# Shaping a minibinder against a Ferrimicrobium plasmid stabilization protein

The starting design is a 67-residue minibinder with four helices, set against a plasmid stabilization system protein from Ferrimicrobium. All structures and binding effects described here are computed predictions, with no experimental measurements behind them.

Target sequence: MKQRVQPARYRVLAHPAIADDLAMLAGYGPQAVIAARKVLDDLAYARVTGKLLGSRYVTGDLTGYASVKFDVPGSPTRRFRLVYGDIDNETRGVLAIGVRDEHAIYRLALERLQTSNESSTADEF

Starting binder: SRKERLLKKFMFSLDFIALMLRRFGDNPDFTEFVQELAESVREIKSLEERYRVFEERVREFLEKKEQ

Modelled complex:
């Protein structure tokens, strides 16, 4: 029986700094990268919808973005998160992946979002 | 428009991310390579150029390992 190939529901893109996040995740061992890959596939195939984020004094304004909680075998006491947003009805953009220690992942996501926005509107220098 | 500005922030495709994640799982030398590469390209001021160079170097490394 031939397996049918079906297209993903979403095109998934990633902020360039995700390279740093992947390197950090690899430091927790191969199970961390396997778990992150599964979350990315689940986003592409619409198997997961994250918890909507909002504006918080501690983390700033992430309205329009969402977070996915995921666990890594071998790191049961750590809370892992992936922050993403729907760019349009066919595209999801991943902003950050990492450990949620005292809101750090959300502050990182905001920094990436605001730095990129200011650069795109920045003057010639 | 807003969509165009947001799309400019997102340069890595899922295919490239998936490629990296598989190699992290298979090869501890790749992890060290990526960490050192990320540090070395930080001197590139343009974010787009920095990560374009990053992706090029990663693919080049992986192609050499397949030889």
């Amino acid at each position: 029986m031939k397996q049918r190939v079906q297209p993903a529901r979403y095109r998934v893109l990633a902020h360039p700094a995700i390279a740093d996040d992947l390197a950090m995740l690899a430091g927790y061992g191969p199970q961390a990268v396997i778990a992150a890959r599964k979350v990315l596939d689940d986003l592409a195939y619409a198997r997961v919808t994250g918890k909507l984020l909002g504006s918080r004094y501690v983390t700033g304004d992430l309205t329009g973005y969402a977070s996915v909680k995921f666990d890594v075998p071998g790191s049961p006491t750590r809370r892992f998160r992936l922050v993403y947003g729907d760019i349009d009805n066919e595209t999801r953009g991943v902003l950050a992946i990492g450990v949620r220690d005292e809101h750090a992942i959300y502050r990182l996501a905001l920094e990436r979002l605001q730095t990129s926005n200011e650069s795109s509107t920045a003057d010639e220098f | 428009s807003r969509k165009e500005r947001l799309l400019k922030k997102f340069m890595f495709s899922l295919d490239f991310i998936a490629l990296m994640l598989r190699r992290f799982g298979d090869n501890p030398d790749f992890t060290e390579f990526v960490q050192e590469l990320a540090e070395s390209v930080r001197e590139i001021k343009s974010l787009e150029e920095r990560y374009r160079v990053f992706e090029e170097r990663v693919r080049e490394f992986l192609e050499k390992k397949e030889q």

The loop after the binder's first helix runs along a target strand, forming backbone hydrogen bonds with target Val12 and Ala14, while binder Phe10 nestles among the strands. Helix 2 lies against the target's helical face, and helices 3 and 4 add lighter contacts. Each variant is compared with the baseline, meaning the best design so far.

## The helices flanking the binding loop

The predicted verdict on L6A is reduced binding. Leu6, in helix 1, only grazes target Tyr65 and Ile87, yet with alanine the binder has no reliable placement. Such light contacts do not readily explain the loss.

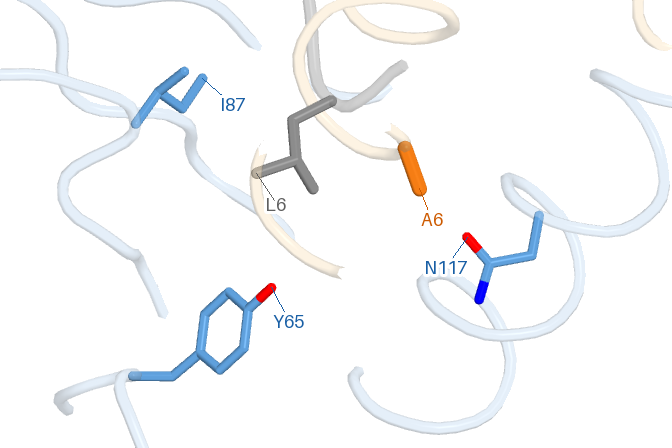
L6A near target Tyr65 and Ile87, with the old side chain gray, the new one orange and target residues blue. Only one of the repeated predictions is pictured each time, with dashes for its possible hydrogen bonds; the text goes by what most predictions agree on, which may be fewer bonds.

F54Y weakens predicted affinity. Phe54, in helix 4, rests on target Ala19, and the tyrosine variant has no well-defined fit. Its added hydroxyl may lack a partner in these nonpolar surroundings.

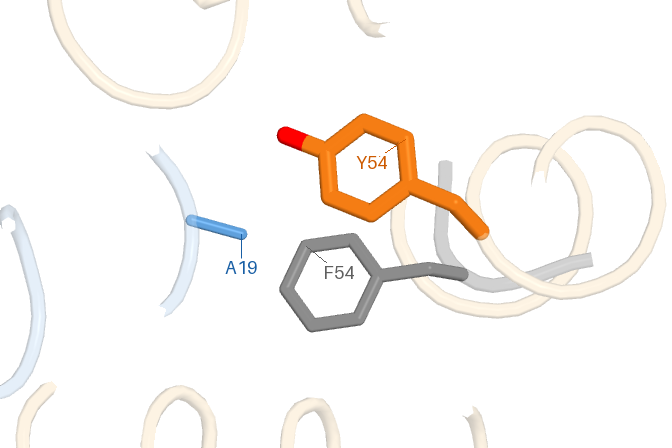
F54Y beside target Ala19, with the variant laid onto the baseline pose.

K9Y+L21Y seems to hurt modelled binding badly. In the baseline, Lys9 hydrogen-bonds to the backbone of target Leu113, and Leu21 fits among target Leu22, Val33, Ala36 and Arg37. The variant cannot be placed reliably. A lost bond or a crowded ring could be responsible, but the two edits cannot be separated here.

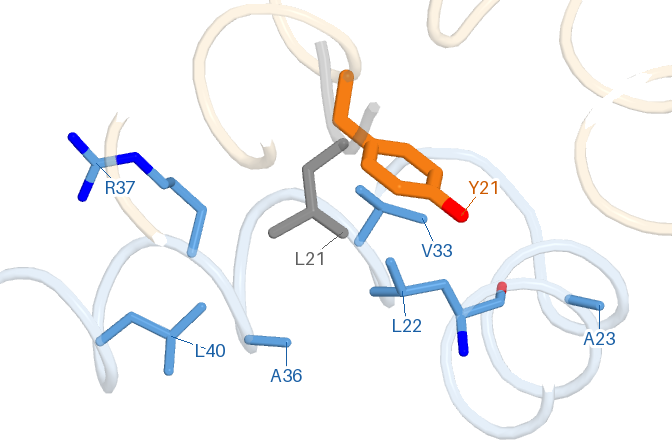
L21Y among target Leu22, Val33, Ala36 and Arg37.

Should I17G be made, recognition of the target is expected to deteriorate. Ile17, in helix 2, touches target Ala14 and Leu22. Glycine removes that side chain and tends to loosen helices, either of which could explain the uncertain pose.

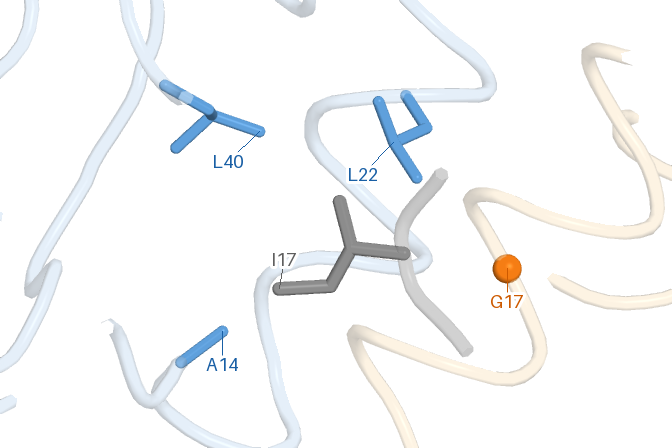
I17G near target Ala14, Leu22 and Leu40.

I17L is predicted to leave the binder holding the target more tightly. Leucine keeps the contacts with target Ala14 and Leu22 and also reaches target Leu40, suggesting that its shape suits this hydrophobic patch better. I17L enters the baseline.

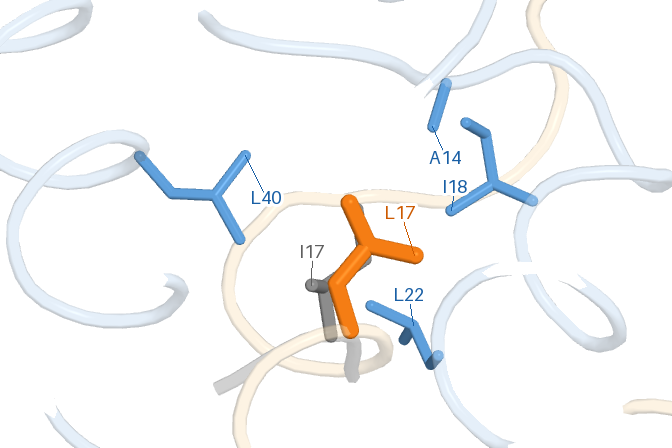
I17L among target Ala14, Ile18, Leu22 and Leu40.

## Around the rim of the interface

For K9I, the computed verdict is reduced binding. Isoleucine cannot make the side-chain hydrogen bond that Lys9 offers to the backbone of target Leu113, which may be why no clear pose emerges.

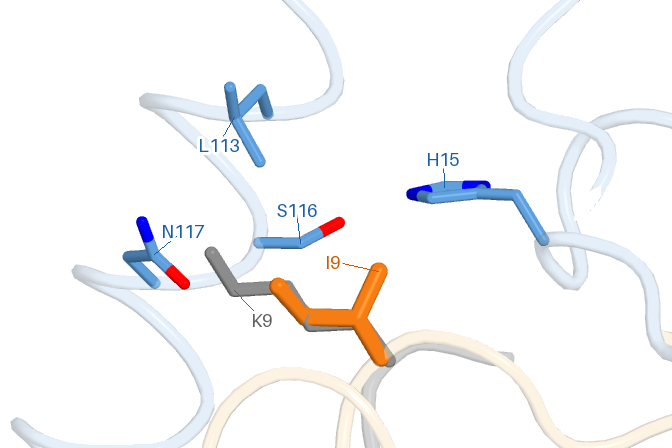
K9I near target His15, Leu113, Ser116 and Asn117.

G25V lowers predicted affinity. Gly25, in the loop after helix 2, skims target Ala26 and Val33, whereas valine presses against target Pro30, Val33 and Ile34. Binder Phe12 gains contact with target Ala14, but Leu17 loses target Leu22 and Leu21 loses target Ala36. The new packing may come at the expense of helix 2.

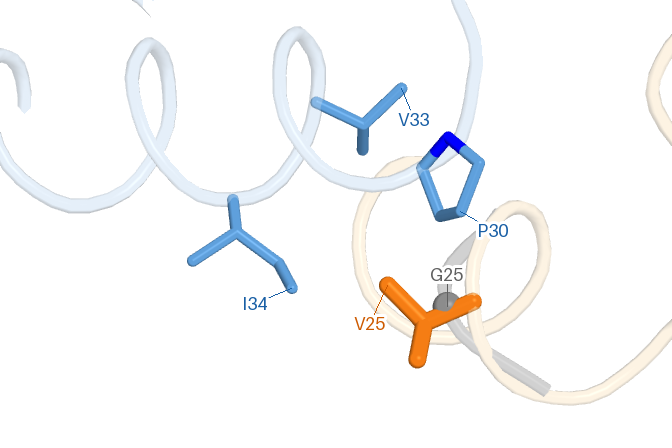
G25V near target Pro30, Val33 and Ile34, with the old binder laid onto the new pose.

L47N appears to do severe harm to modelled binding. Leu47, in helix 4, has no consistent target contact in this baseline, so contacts do not explain why the pose becomes unreliable. A polar asparagine might disturb the binder's own fold.

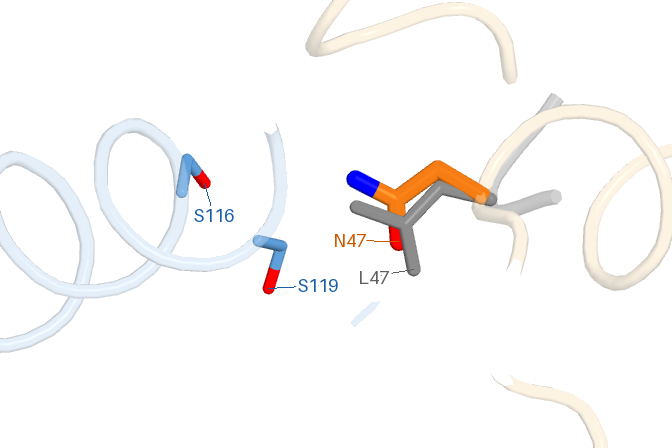
L47N laid onto the baseline pose, with target Ser116 and Ser119.

With L21I+L47N, recognition is expected to deteriorate sharply. Leu21 normally sits against the target's helical face, but this variant finds no dependable position. Since L47N alone is so damaging, little can be learned about isoleucine at position 21.

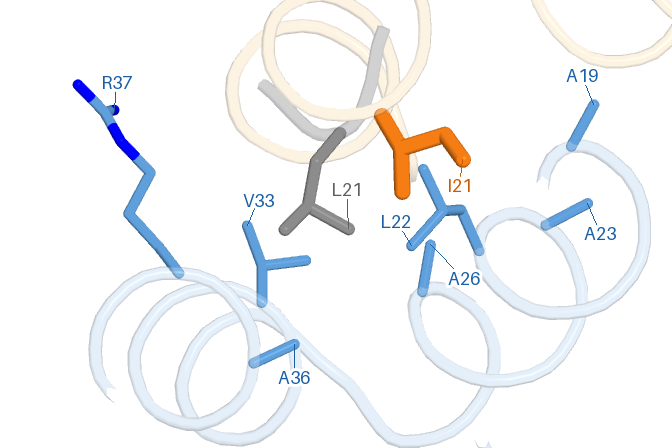
L21I laid onto the baseline pose, near target Leu22, Val33, Ala36 and Arg37.

G25A leaves the binder less tightly bound in the predictions. Alanine meets target Ile34, while Leu17, Ala18 and Leu21 lose target Leu22, Arg37 and Ala36, respectively. As with valine, a side chain here seems to unsettle helix 2 in this baseline.

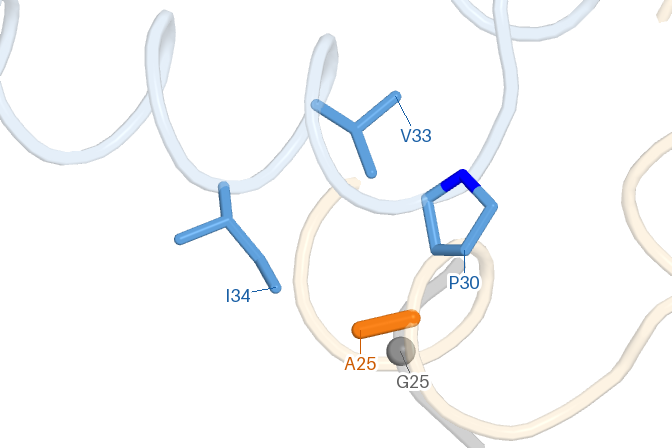
G25A near target Pro30, Val33 and Ile34, with the old binder laid onto the new pose.

## Along the target's strands

The predicted verdict on L7V is weaker binding. Leu7 leans on target Ile87, which the shorter valine hardly reaches. Binder Leu17 also loses target Leu22, and Met20 loses target Ala19, so the effect appears to spread beyond helix 1.

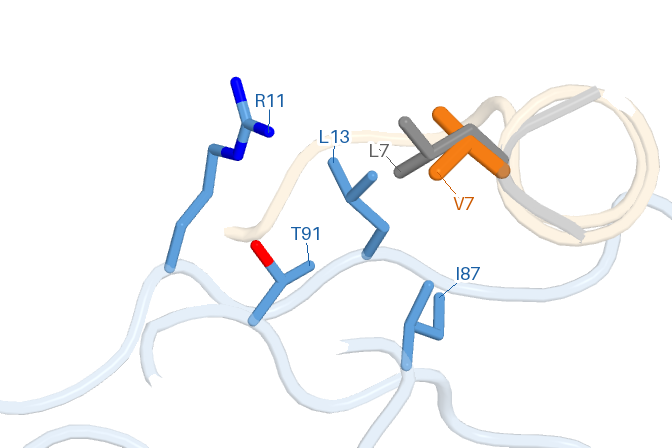
L7V near target Arg11, Leu13, Ile87 and Thr91.

L7V+F10W greatly weakens computed affinity. Phe10 occupies a pocket that includes target Leu13, His15, Ile87 and Leu95, and the variant has no convincing fit. The loss is larger than with L7V alone, suggesting that tryptophan is too bulky, although F10W is not examined by itself.

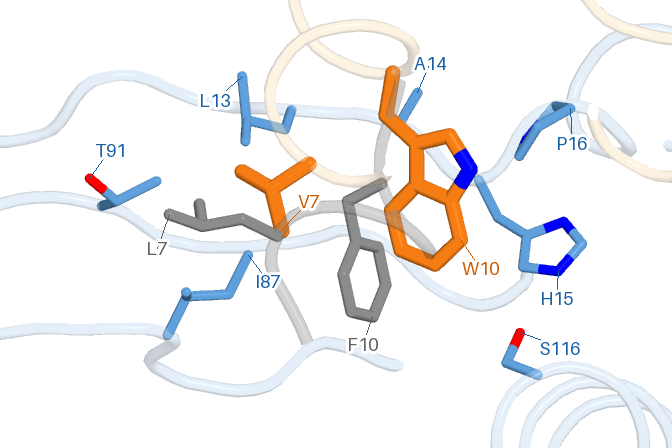
L7V+F10W near target Leu13, Ala14, His15 and Ile87.

M11E seems to hurt predicted binding severely. Met11 pairs its backbone with that of target Ala14. Glutamate could in principle do the same, yet the pose becomes uncertain, perhaps because a charge is costly to shield from water so close to the strand.

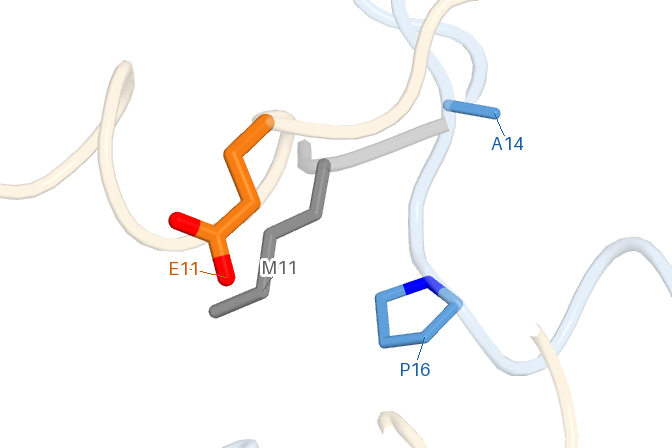
M11E beside target Ala14 and Pro16.

## Helix 3 and the ends of helices 1 and 2

Should V34L be made, recognition is expected to improve. Binder Val34, in helix 3, makes no lasting target contact, but leucine reaches target Ala26 and the pose shifts. Leu6 now meets target Ile87, while Lys9 touches target His15 and bonds to the backbone of target Arg112. These gains apparently outweigh Leu14 losing its packing against target Val12 and Leu17 leaving target Ala14 and Leu22. V34L joins the baseline.

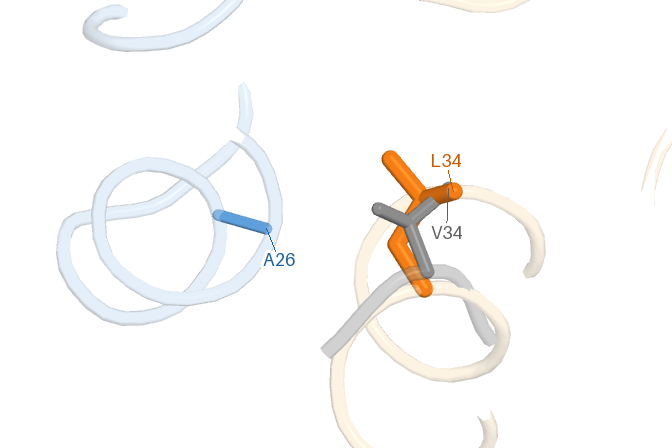
V34L beside target Ala26, with the old binder laid onto the new pose.

K9I+G25A is predicted to tighten binding. Ile9 rests on target Ser116, giving up lysine's contact with target His15 and its hydrogen bonds to target Arg112, Thr115 and Asn117. Ala25 settles against target Val33 and Ile34, which glycine only brushes. Elsewhere, Met11 gains target Pro16 and Leu14 gains target Leu13, while Leu21 and Thr31 lose target Val33.

Each edit alone is unfavorable on the earlier baseline. The shifted pose, the pairing or both may account for the reversal, so neither edit takes sole credit. Both are carried forward.

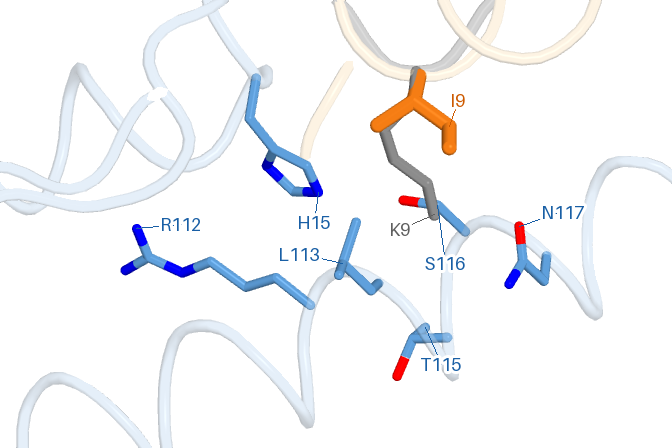
K9I near target His15, Arg112, Thr115, Ser116 and Asn117.

## Helix 4, the binding loop and helix 2

On this baseline, the computed verdict on L47N is greatly reduced binding. Leu47 now lies against target Pro16 and Ala17, and asparagine again leaves the placement unresolved. Because the edit hurts with or without those contacts, a role for leucine in the binder's fold remains plausible.

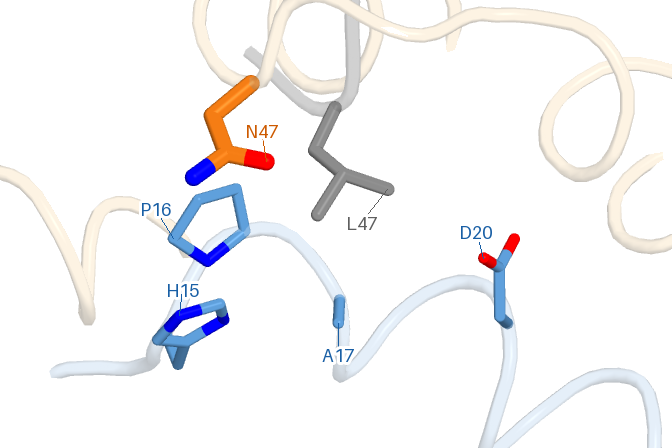
L47N laid onto the baseline pose, near target Pro16, Ala17 and Asp20.

L14V sharply weakens predicted affinity. Binder Leu14 covers target Val12, Leu13, Ala14 and Val94. Valine keeps the backbone hydrogen bond and packing with target Val12 but misses the rest. Some contacts elsewhere are also exchanged, though the shorter reach looks like the main cost.

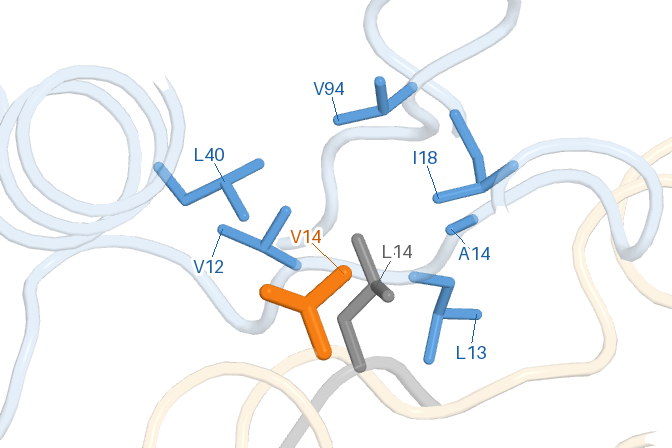
L14V among target Val12, Leu13, Ala14 and Val94.

E48W appears very harmful to modelled binding. Glu48 only just meets target Pro16, and with tryptophan no trustworthy pose is found. That slight contact does not explain so large a loss.

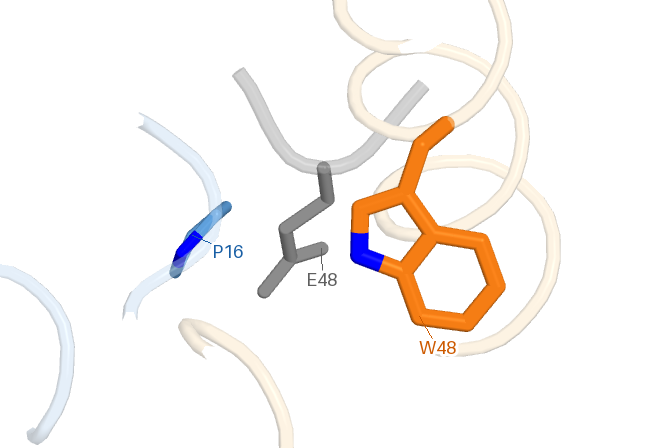
E48W laid onto the baseline pose, beside target Pro16.

With A18L, recognition is expected to improve. Ala18 has no stable target contact in the baseline, and leucine only brushes target Arg37, Leu40 and Asp41. The benefit may be indirect: binder Arg22 gains target Asp41, and Phe30 and Thr31 gain target Val33, although contacts from Leu14 to target Leu13, Thr31 to target Ala26 and Gln35 to target Gly27 disappear. A18L is kept.

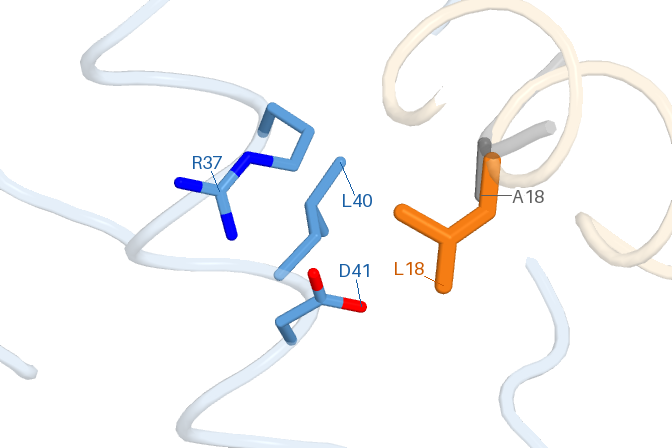
A18L near target Arg37, Leu40 and Asp41.

## The interface as a whole

The best design carries K9I+I17L+A18L+G25A+V34L. It is predicted to bind far better than the start, with a confidently modelled interface.

Final binder: SRKERLLKIFMFSLDFLLLMLRRFADNPDFTEFLQELAESVREIKSLEERYRVFEERVREFLEKKEQ

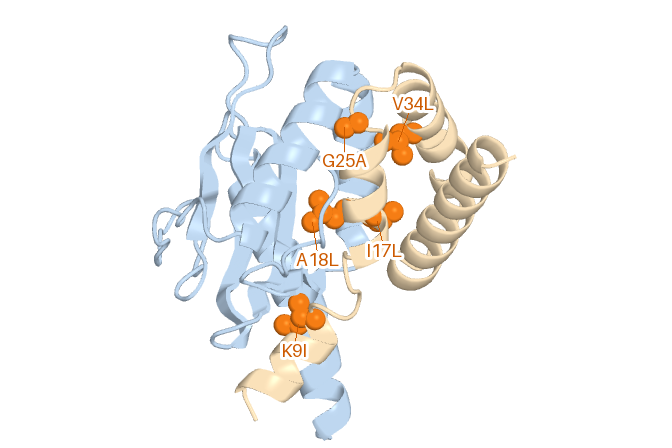
The final complex, with the target pale blue, the binder pale orange and side chains that differ from the start as orange spheres.

The predictions favor a binder anchored along the target's strand, with the backbones of Met11 and Phe12 bonded to target Ala14 and that of Leu14 to target Val12. Phenylalanine at position 10 fills the neighboring pocket, and positions 7 and 14 prefer leucine's reach to valine's.

Toward the target's helices, they favor leucine at binder positions 17, 18 and 34, although Leu17 and Leu18 make no firm target contact in the final pose. Ile9 and Ala25 are favored as a pair once Leu34 is present. Salt bridges border the hydrophobic surface, joining binder Lys3, Arg22 and Arg50 to target Asp88, Asp41 and Asp20, respectively, though no variant edits these positions.

The predictions argue against shrinking the binder's side chains at positions 6, 7, 14 and 17, placing glutamate at 11, or making 47 or 54 more polar. Every variant that introduces tyrosine or tryptophan also fares worse. What they favor instead is modest aliphatic growth around an intact binding loop.